# Designing a minibinder for a Bacillus phage ABA sandwich domain-containing protein

Target sequence: MEQGQYKHVNALVVERCLKWTKRTVPNNDQGLPYYAEFWVDEKGDKMEPTNFWNPASNEGDGIKFASMLLGMGYMVNTYRIREHHTIVEIVEDMEGGQKWTAEATVWQLALCLCALKTKNVDVSAWEDKEKKGIEYGIEFCQ

Starting binder: NLLFLLKAYPSMNRKQQRNLVSFLINYLEDARDRYERKVERGEDVEENEEAVEAIDEAIEFLEEVAEELRR

Here is the predicted structure of the unmutated complex.
Amino acid sequence: MEQGQYKHVNALVVERCLKWTKRTVPNNDQGLPYYAEFWVDEKGDKMEPTNFWNPASNEGDGIKFASMLLGMGYMVNTYRIREHHTIVEIVEDMEGGQKWTAEATVWQLALCLCALKTKNVDVSAWEDKEKKGIEYGIEFCQ
Amino acid sequence: NLLFLLKAYPSMNRKQQRNLVSFLINYLEDARDRYERKVERGEDVEENEEAVEAIDEAIEFLEEVAEELRR
């Protein structure tokens, strides 16, 4: 897994799906007055440290992101086809709601690509790269 | 990481709770398969078998939660 290749996906998720901005804020955790860089939401609430938010590569952050999508009025379904092939479906939580799908070799990347589709972001370059990984996994799993 | 979910879960409606629980079950099933493959390859067998057992217990619990959420 190449963690660095998904930094752009993570940045787009922050920009397009979450609308967080960077802010250096006081950090008094552990009794020391430090300044630390955090993602901050539209209301000014502190969300995640900027260096610890990686929803496309980190499964824990992926789970947090899925729960945030639920709070935004989406439903999130995952379908594991096989090792290295997961499909994610995002559906508007309303009658006749629109649906989006994406697939990838790992579920958290599929989730992020699918969420970006809900914001009309072109993810085809990443999808094309993932197709090769999905085909390779198929050959090994036979 | 689970602390975030514990804080968010009570504010979710029942439909959101069902979807989250279903999502977590799918995540755990995927993790279970990864640990099982390590066991099949002879990698850290005792530790990975314990991980599979812990995951099975968690899935069992979440399936009970999912059943309670279907009213």

The structures and binding effects described here all come from computation rather than measurement.

## Asn19 and Phe4

Q: Does mutating the binder's Asn19 to Ile gain or lose predicted affinity compared with the starting design?

A: It loses a great deal. Asn19, on the binder's second helix, rests against the target's Leu70, Met75 and Val76, and hydrogen bonds to Asn77 and the backbone of Val76. The variant has no reliable bound model, plausibly because isoleucine cannot supply those hydrogen bonds.

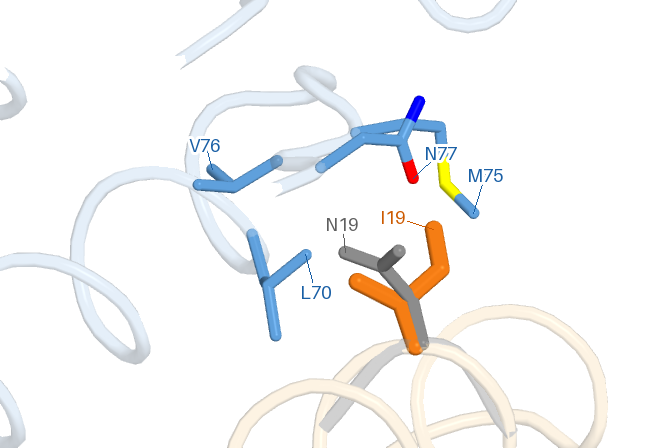
Asn19 to Ile, laid onto the earlier design's pose near Leu70, Met75, Val76 and Asn77, with the old side chain gray, the new one orange and target residues blue. Each close-up shows one of several predicted models, with close polar atoms joined by dashes; only those that persist from model to model count as bonds in the text.

Q: Is the Phe4 to His variant predicted to be better, worse or a tie?

A: Worse. Phe4, on the binder's first helix, lies against the target's Lys64 and Met68. Histidine is smaller and more polar, so it may cover their hydrocarbon portions less well, though the variant's placement is too uncertain to tell.

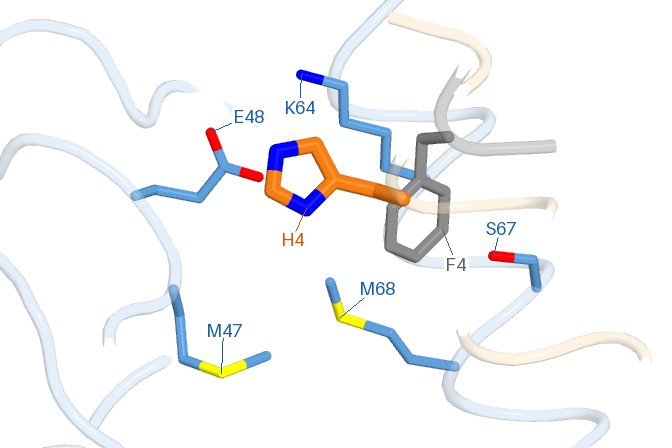
Phe4 to His, with the target's Lys64, Ser67 and Met68.

## The hydrophobic patch around Ile63 and Trp107

Q: Does Phe23 to Leu make for a better or a worse binder in the model?

A: Neither; it stays comparable. Phe23, on the second helix, reaches the target's Ile63, Ala66, Val76, Thr78 and Trp107, while leucine keeps only Val76. The binder's Asn19 also loses its bond to Asn77, and its Tyr27 leaves Trp107. An unfavorable approach of binder Asp30 to target Glu59 disappears, but the contacts don't really explain the tie. Phe23 stays.

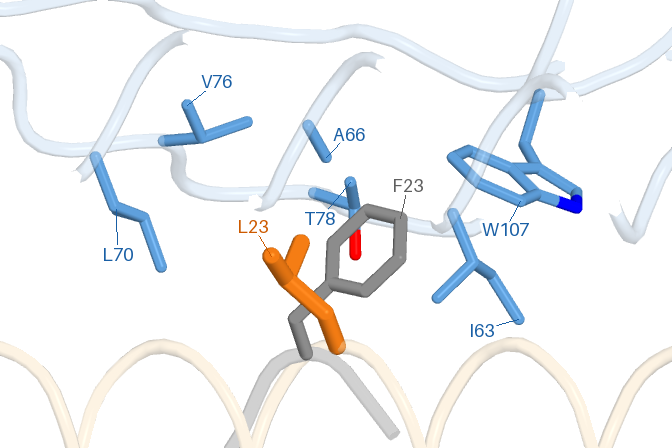
Phe23 to Leu, with the target's Ile63, Ala66, Val76, Thr78 and Trp107.

Q: Does Phe23 to Tyr compromise predicted binding relative to the current lead, still the starting design?

A: Yes, severely, and no dependable complex emerges. Tyrosine adds only a hydroxyl, but the ring sits among mostly nonpolar target side chains. That hydroxyl probably lacks either room or a hydrogen bonding partner.

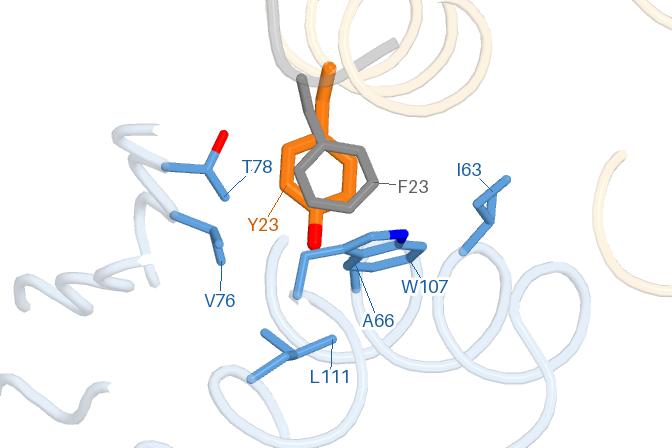
Phe23 to Tyr, with the target's Ile63, Ala66, Val76, Thr78, Trp107 and Leu111.

Q: Is Tyr27 to His expected to gain or lose affinity?

A: It loses heavily. One helical turn beyond Phe23, the binder's Tyr27 lies across the target's Glu59, Ile63 and Trp107. The variant cannot be placed with confidence, and a likely reason is that histidine's smaller, more polar ring covers too little of this surface.

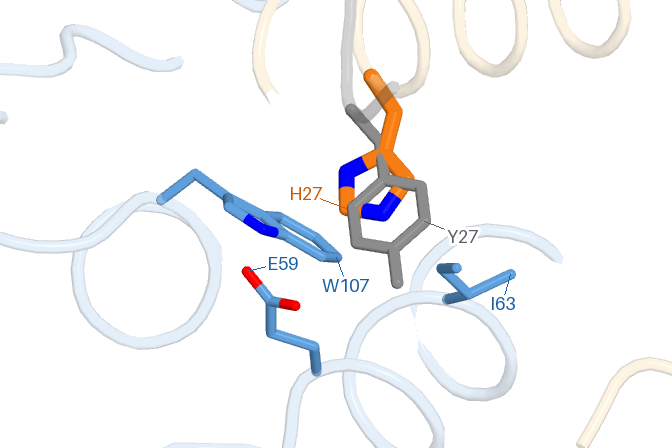
Tyr27 to His, with the target's Glu59, Ile63 and Trp107.

## The charged edge at Arg80

Q: Better, worse or tie: what is the prediction for Arg34 to Asp?

A: Better. Arg34, further along the second helix, forms a salt bridge with the target's Glu59. Aspartate pairs instead with the target's Arg80, which the binder's Asp30 and Asp33 already engage, and the added negative charge plausibly suits that site.

Other contacts shift too. Binder Gln16 now hydrogen bonds to the backbone of target Gly71, and binder Asn19 trades its bond to Val76 for one to Asp93, so the new salt bridge may be only part of the explanation. This variant becomes the current lead.

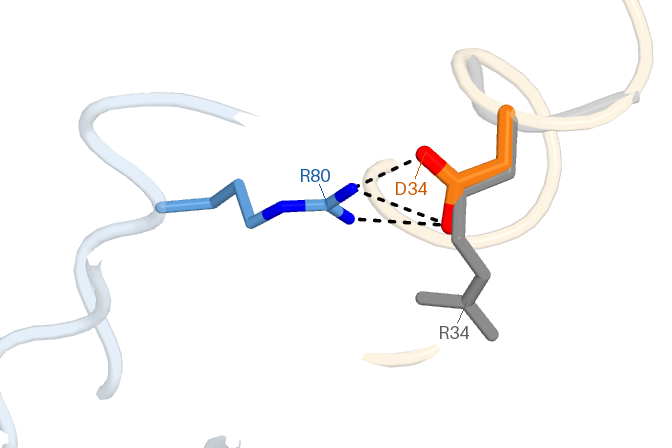
Arg34 to Asp beside the target's Arg80, with the old binder laid onto the new pose.

## The first helix against Lys64

Q: Does Phe4 to Leu turn the current lead into a better or a worse predicted binder?

A: A much worse one, with no trustworthy bound arrangement. Leucine is hydrophobic, so polarity alone cannot account for both this result and the histidine one. The target's Lys64 and Met68 seem to favor the broad, flat face of phenylalanine.

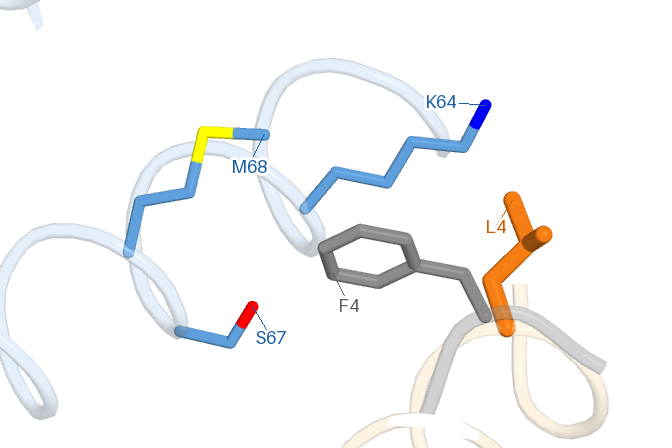
Phe4 to Leu, with the target's Lys64, Ser67 and Met68.

## Around Leu70 and Asp93

Q: Does Gln16 to Arg compromise binding in the model?

A: No, it's a large improvement. Gln16, early in the binder's second helix, offers a hydrogen bond to the backbone of target Gly71. Arginine bonds to the backbone of Leu70 instead, lies along Leu70, Gly73 and Asp93, and forms a salt bridge with Asp93. Its long stem and charged tip appear well matched to a site with both nonpolar surface and an acid.

Nearby, binder Met12 gains contact with Leu70, and binder Asn13 replaces Asn19 as a hydrogen bonding partner of Asp93. The current lead now carries Arg16 and Asp34.

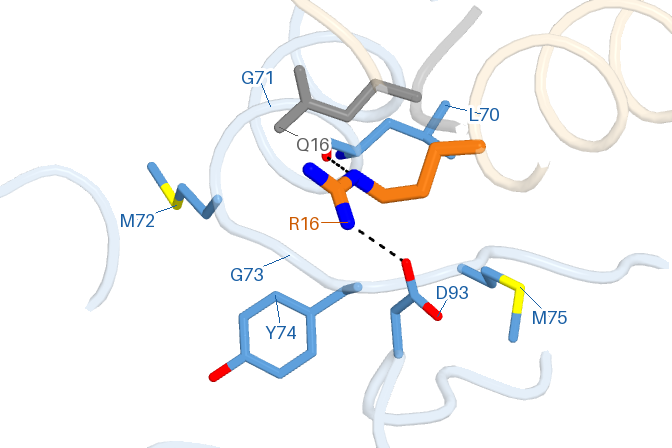
Gln16 to Arg, with the target's Leu70, Gly71, Gly73 and Asp93.

Q: Does Arg16 to Ile gain or lose computed affinity against this lead?

A: It loses by a wide margin, leaving no convincing model of the complex. Isoleucine is short and uncharged, with a side chain that can neither hydrogen bond to the target's Leu70 backbone nor pair with Asp93. Hydrophobic bulk is apparently no substitute.

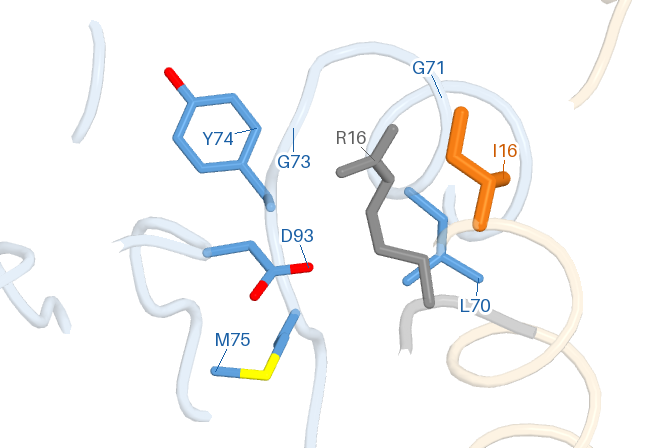
Arg16 to Ile, with the target's Leu70, Gly71, Gly73 and Asp93.

Q: How should Asn19 to Tyr be tagged on predicted binding: better, worse or tie?

A: Far worse. In the current lead, Asn19 again touches the target's Leu70 and Met75 and bonds to Asn77 and the Val76 backbone. The variant finds no credible placement. Tyrosine can hydrogen bond, but only from the far end of a bulky ring. Together with the isoleucine result, this suggests a need for a compact polar group beside the target's strand.

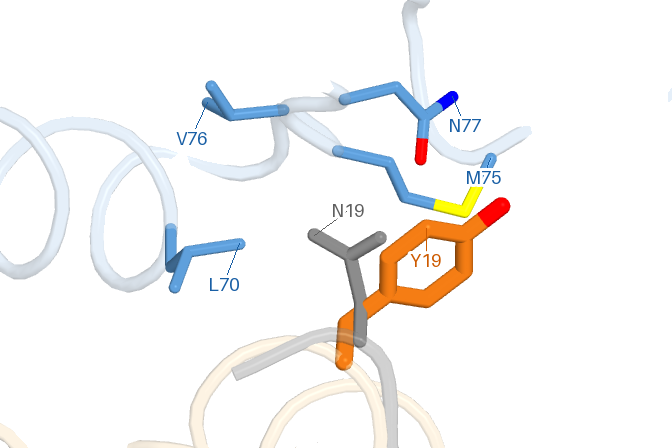
Asn19 to Tyr, with the target's Leu70, Met75, Val76 and Asn77.

Q: Would Met12 to Phe be expected to give a better or a worse binder?

A: A better binder. Met12, in the loop before the binder's second helix, touches the target's Leu70. Phenylalanine extends that contact to Gly71, whose lack of a side chain may let a flat ring settle close. Binder Phe4 also picks up Ile63 and binder Tyr27 regains Glu59, while binder Asn26 loses a hydrogen bond to Thr78. Phe12 joins Arg16 and Asp34 in the current lead.

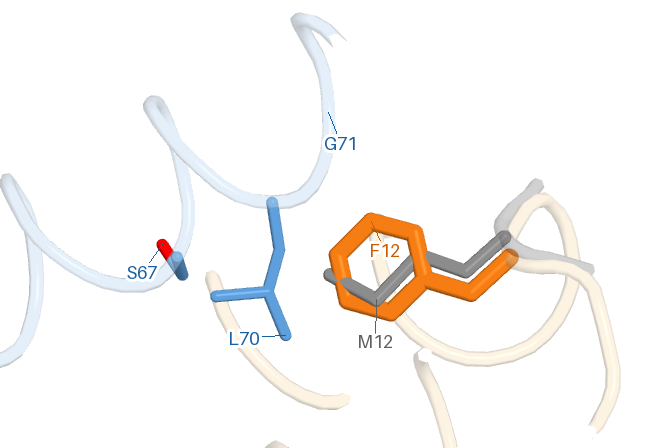
Met12 to Phe, with the target's Ser67, Leu70 and Gly71.

Q: Does Asn13 to Gln compromise the modelled binding?

A: Yes, it does. Asn13, in the same binder loop, hydrogen bonds to the target's Asp93, whereas glutamine makes no lasting contact with the target. Both carry an amide, so the extra methylene probably leaves it poorly positioned or too mobile.

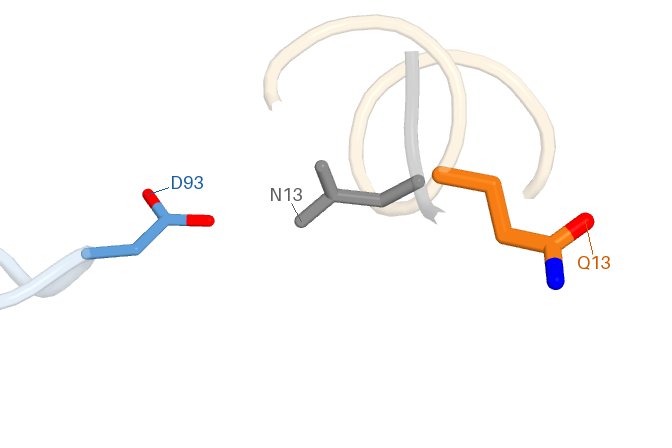
Asn13 to Gln, with the target's Asp93.

Q: With Arg16 to Val, is affinity predicted to rise or fall?

A: It falls sharply, and the bound position becomes uncertain. Like isoleucine, valine lacks the reach and charge that tie arginine to the target's Leu70 backbone and Asp93. Both also branch close to the backbone, which tends to be less favorable in a helix.

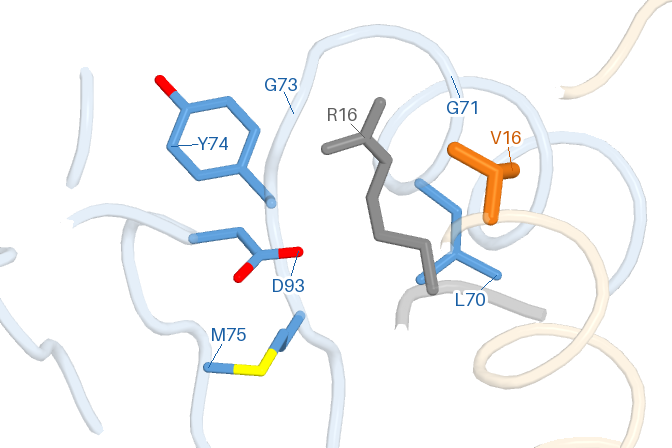
Arg16 to Val, with the target's Leu70, Gly71, Gly73 and Asp93.

## The aromatic side chains facing the target's helix

Q: Is Phe23 to Leu, made in the current lead, better, worse or a tie in the model?

A: Far worse, although it tied in the starting design. Leucine again keeps Val76 and gives up the target's Ile63, Ala66, Thr78 and Trp107. This time the binder's first helix also loses ground: Phe4 leaves Ile63 and Lys64 for Met68, and Leu5 leaves Ile63.

The full ring may help seat both helices in this lead, though the difference cannot be pinned on any one of the mutations carried forward. A substitution tolerated in one background needs checking again in another.

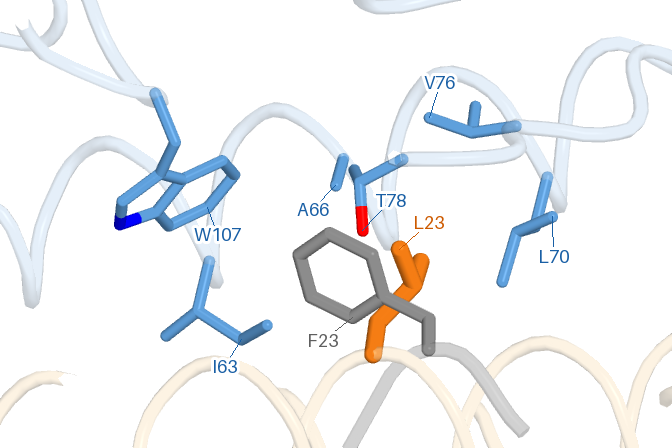
Phe23 to Leu, with the target's Ile63, Ala66, Leu70, Val76, Thr78 and Trp107.

Q: Does Tyr27 to His make this lead a better or a worse predicted binder?

A: A worse binder, though the drop is milder than in the starting design. Histidine keeps the target's Trp107 but loses Glu59 and Ile63, and binder Phe23 also slips off Ile63. Binder Asn26 recovers its bond to Thr78, which apparently does not make up for the reduced coverage.

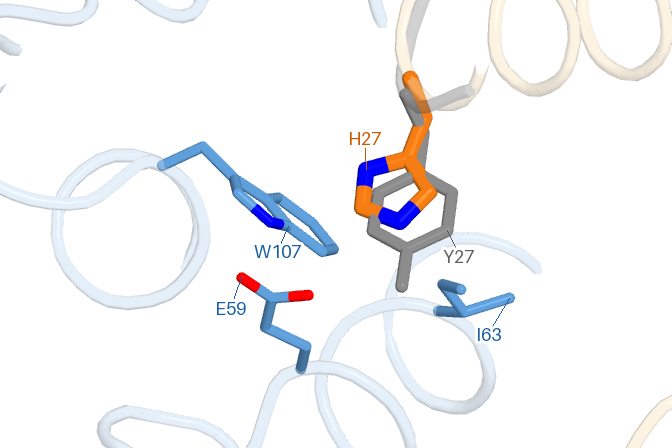
Tyr27 to His, with the target's Glu59, Ile63 and Trp107.

Q: Does Phe12 to Leu compromise predicted binding?

A: No, it roughly matches the current lead. Leucine holds the target's Leu70 but not Gly71. Binder Phe4 exchanges Ile63 for Met68, and binder Tyr27 loses Glu59. Since leucine's contact resembles methionine's, touching Gly71 cannot by itself explain phenylalanine's earlier gain. Perhaps both replacements cover Leu70 better than flexible methionine does. Phe12 stays.

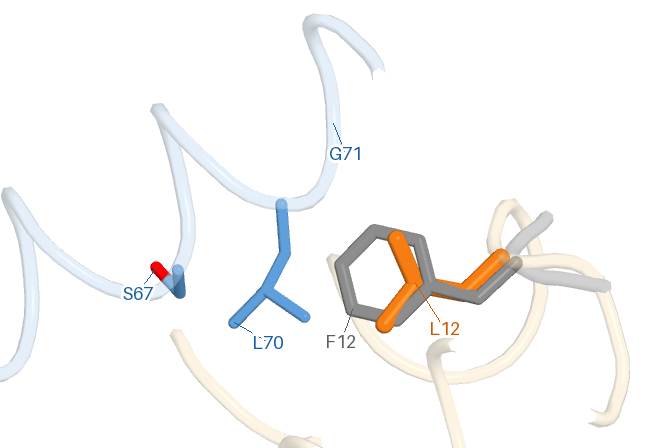
Phe12 to Leu, with the target's Ser67, Leu70 and Gly71.

## Along the strand from Val76 to Arg80

Q: Does the Asp30 to Trp variant gain or lose affinity in the prediction?

A: It loses affinity. Asp30, on the binder's second helix, lies against the target's Arg80, with both a salt bridge and a hydrogen bond involving backbone. Tryptophan spreads over Thr78, Tyr79, Arg80, Thr86 and Trp107, and binder Asn26 regains its bond to Thr78. The polar links to Arg80 vanish, however, and they seem to be worth more than the added surface.

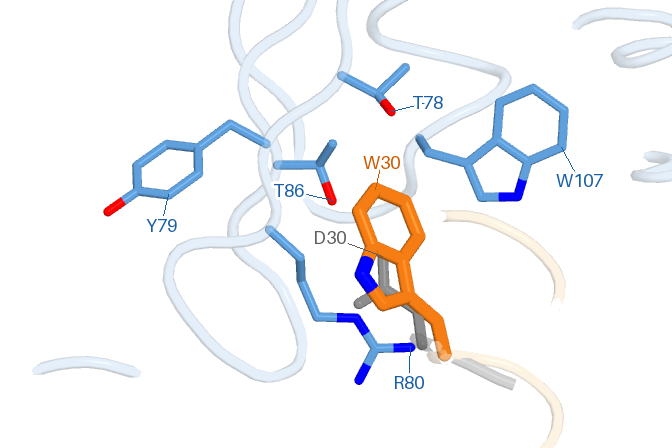
Asp30 to Trp, with the target's Thr78, Tyr79, Arg80, Thr86 and Trp107.

Q: Does Phe23 to Glu come out better, worse or tied on computed binding?

A: Far worse, with no well-defined complex. Glutamate removes the ring and would put a charge among the target's Ile63, Ala66, Val76 and Trp107. Stripping water from a carboxylate without giving it a partner is costly, which is the likely trouble here.

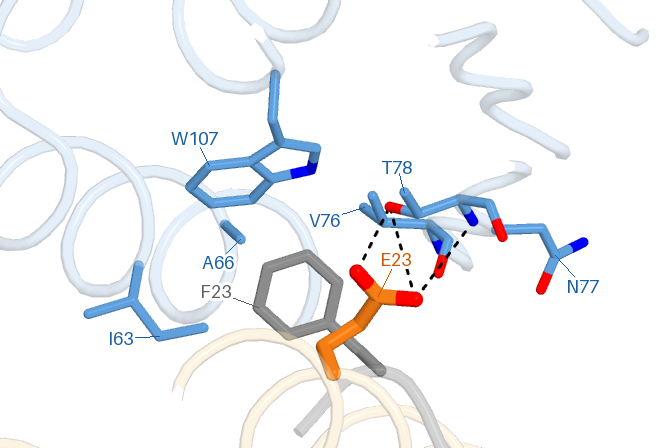
Phe23 to Glu, with the target's Ile63, Ala66, Val76, Thr78 and Trp107.

## What this target wants from a binder

The best design overall combines Arg34 to Asp, Gln16 to Arg and Met12 to Phe. It is predicted to bind far better than the starting design, and its interface is modelled with confidence.

Final binder: NLLFLLKAYPSFNRKRQRNLVSFLINYLEDARDDYERKVERGEDVEENEEAVEAIDEAIEFLEEVAEELRR

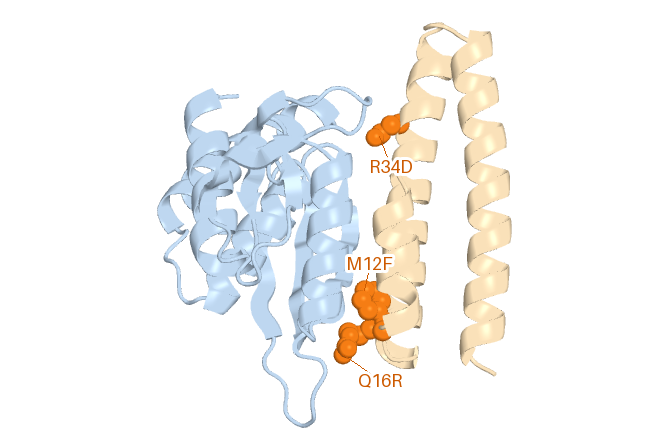
The whole final complex, with the target pale blue, the binder pale orange and the side chains that differ from the start as orange spheres.

The predictions favor large aromatic side chains around the target's Ile63: binder Phe23 in the nonpolar patch with Ala66, Val76 and Trp107, Tyr27 beside it, and Phe4 reaching across to Lys64. Binder Leu5 and Leu20 add packing on Ile63 and Leu70, though neither is varied here. At binder position 12, phenylalanine and leucine serve about equally well against Leu70.

Around that core, they favor polar groups of the right length and charge. Binder Arg16 and Asn13 engage the target's Asp93, and Asn19 bonds to the strand at Val76 and Asn77. The target's Arg80 is best met by acidic side chains, with Asp30 and Asp34 flanking the unchanged Asp33.

The predictions argue against smaller rings or leucine in place of the core aromatics, and against a hydroxyl or a negative charge at binder position 23. They also disfavor short, branched hydrophobes at 16, a longer amide at 13, and trading the polar contacts at 19 or 30 for bulk, even when a larger side chain touches more of the target.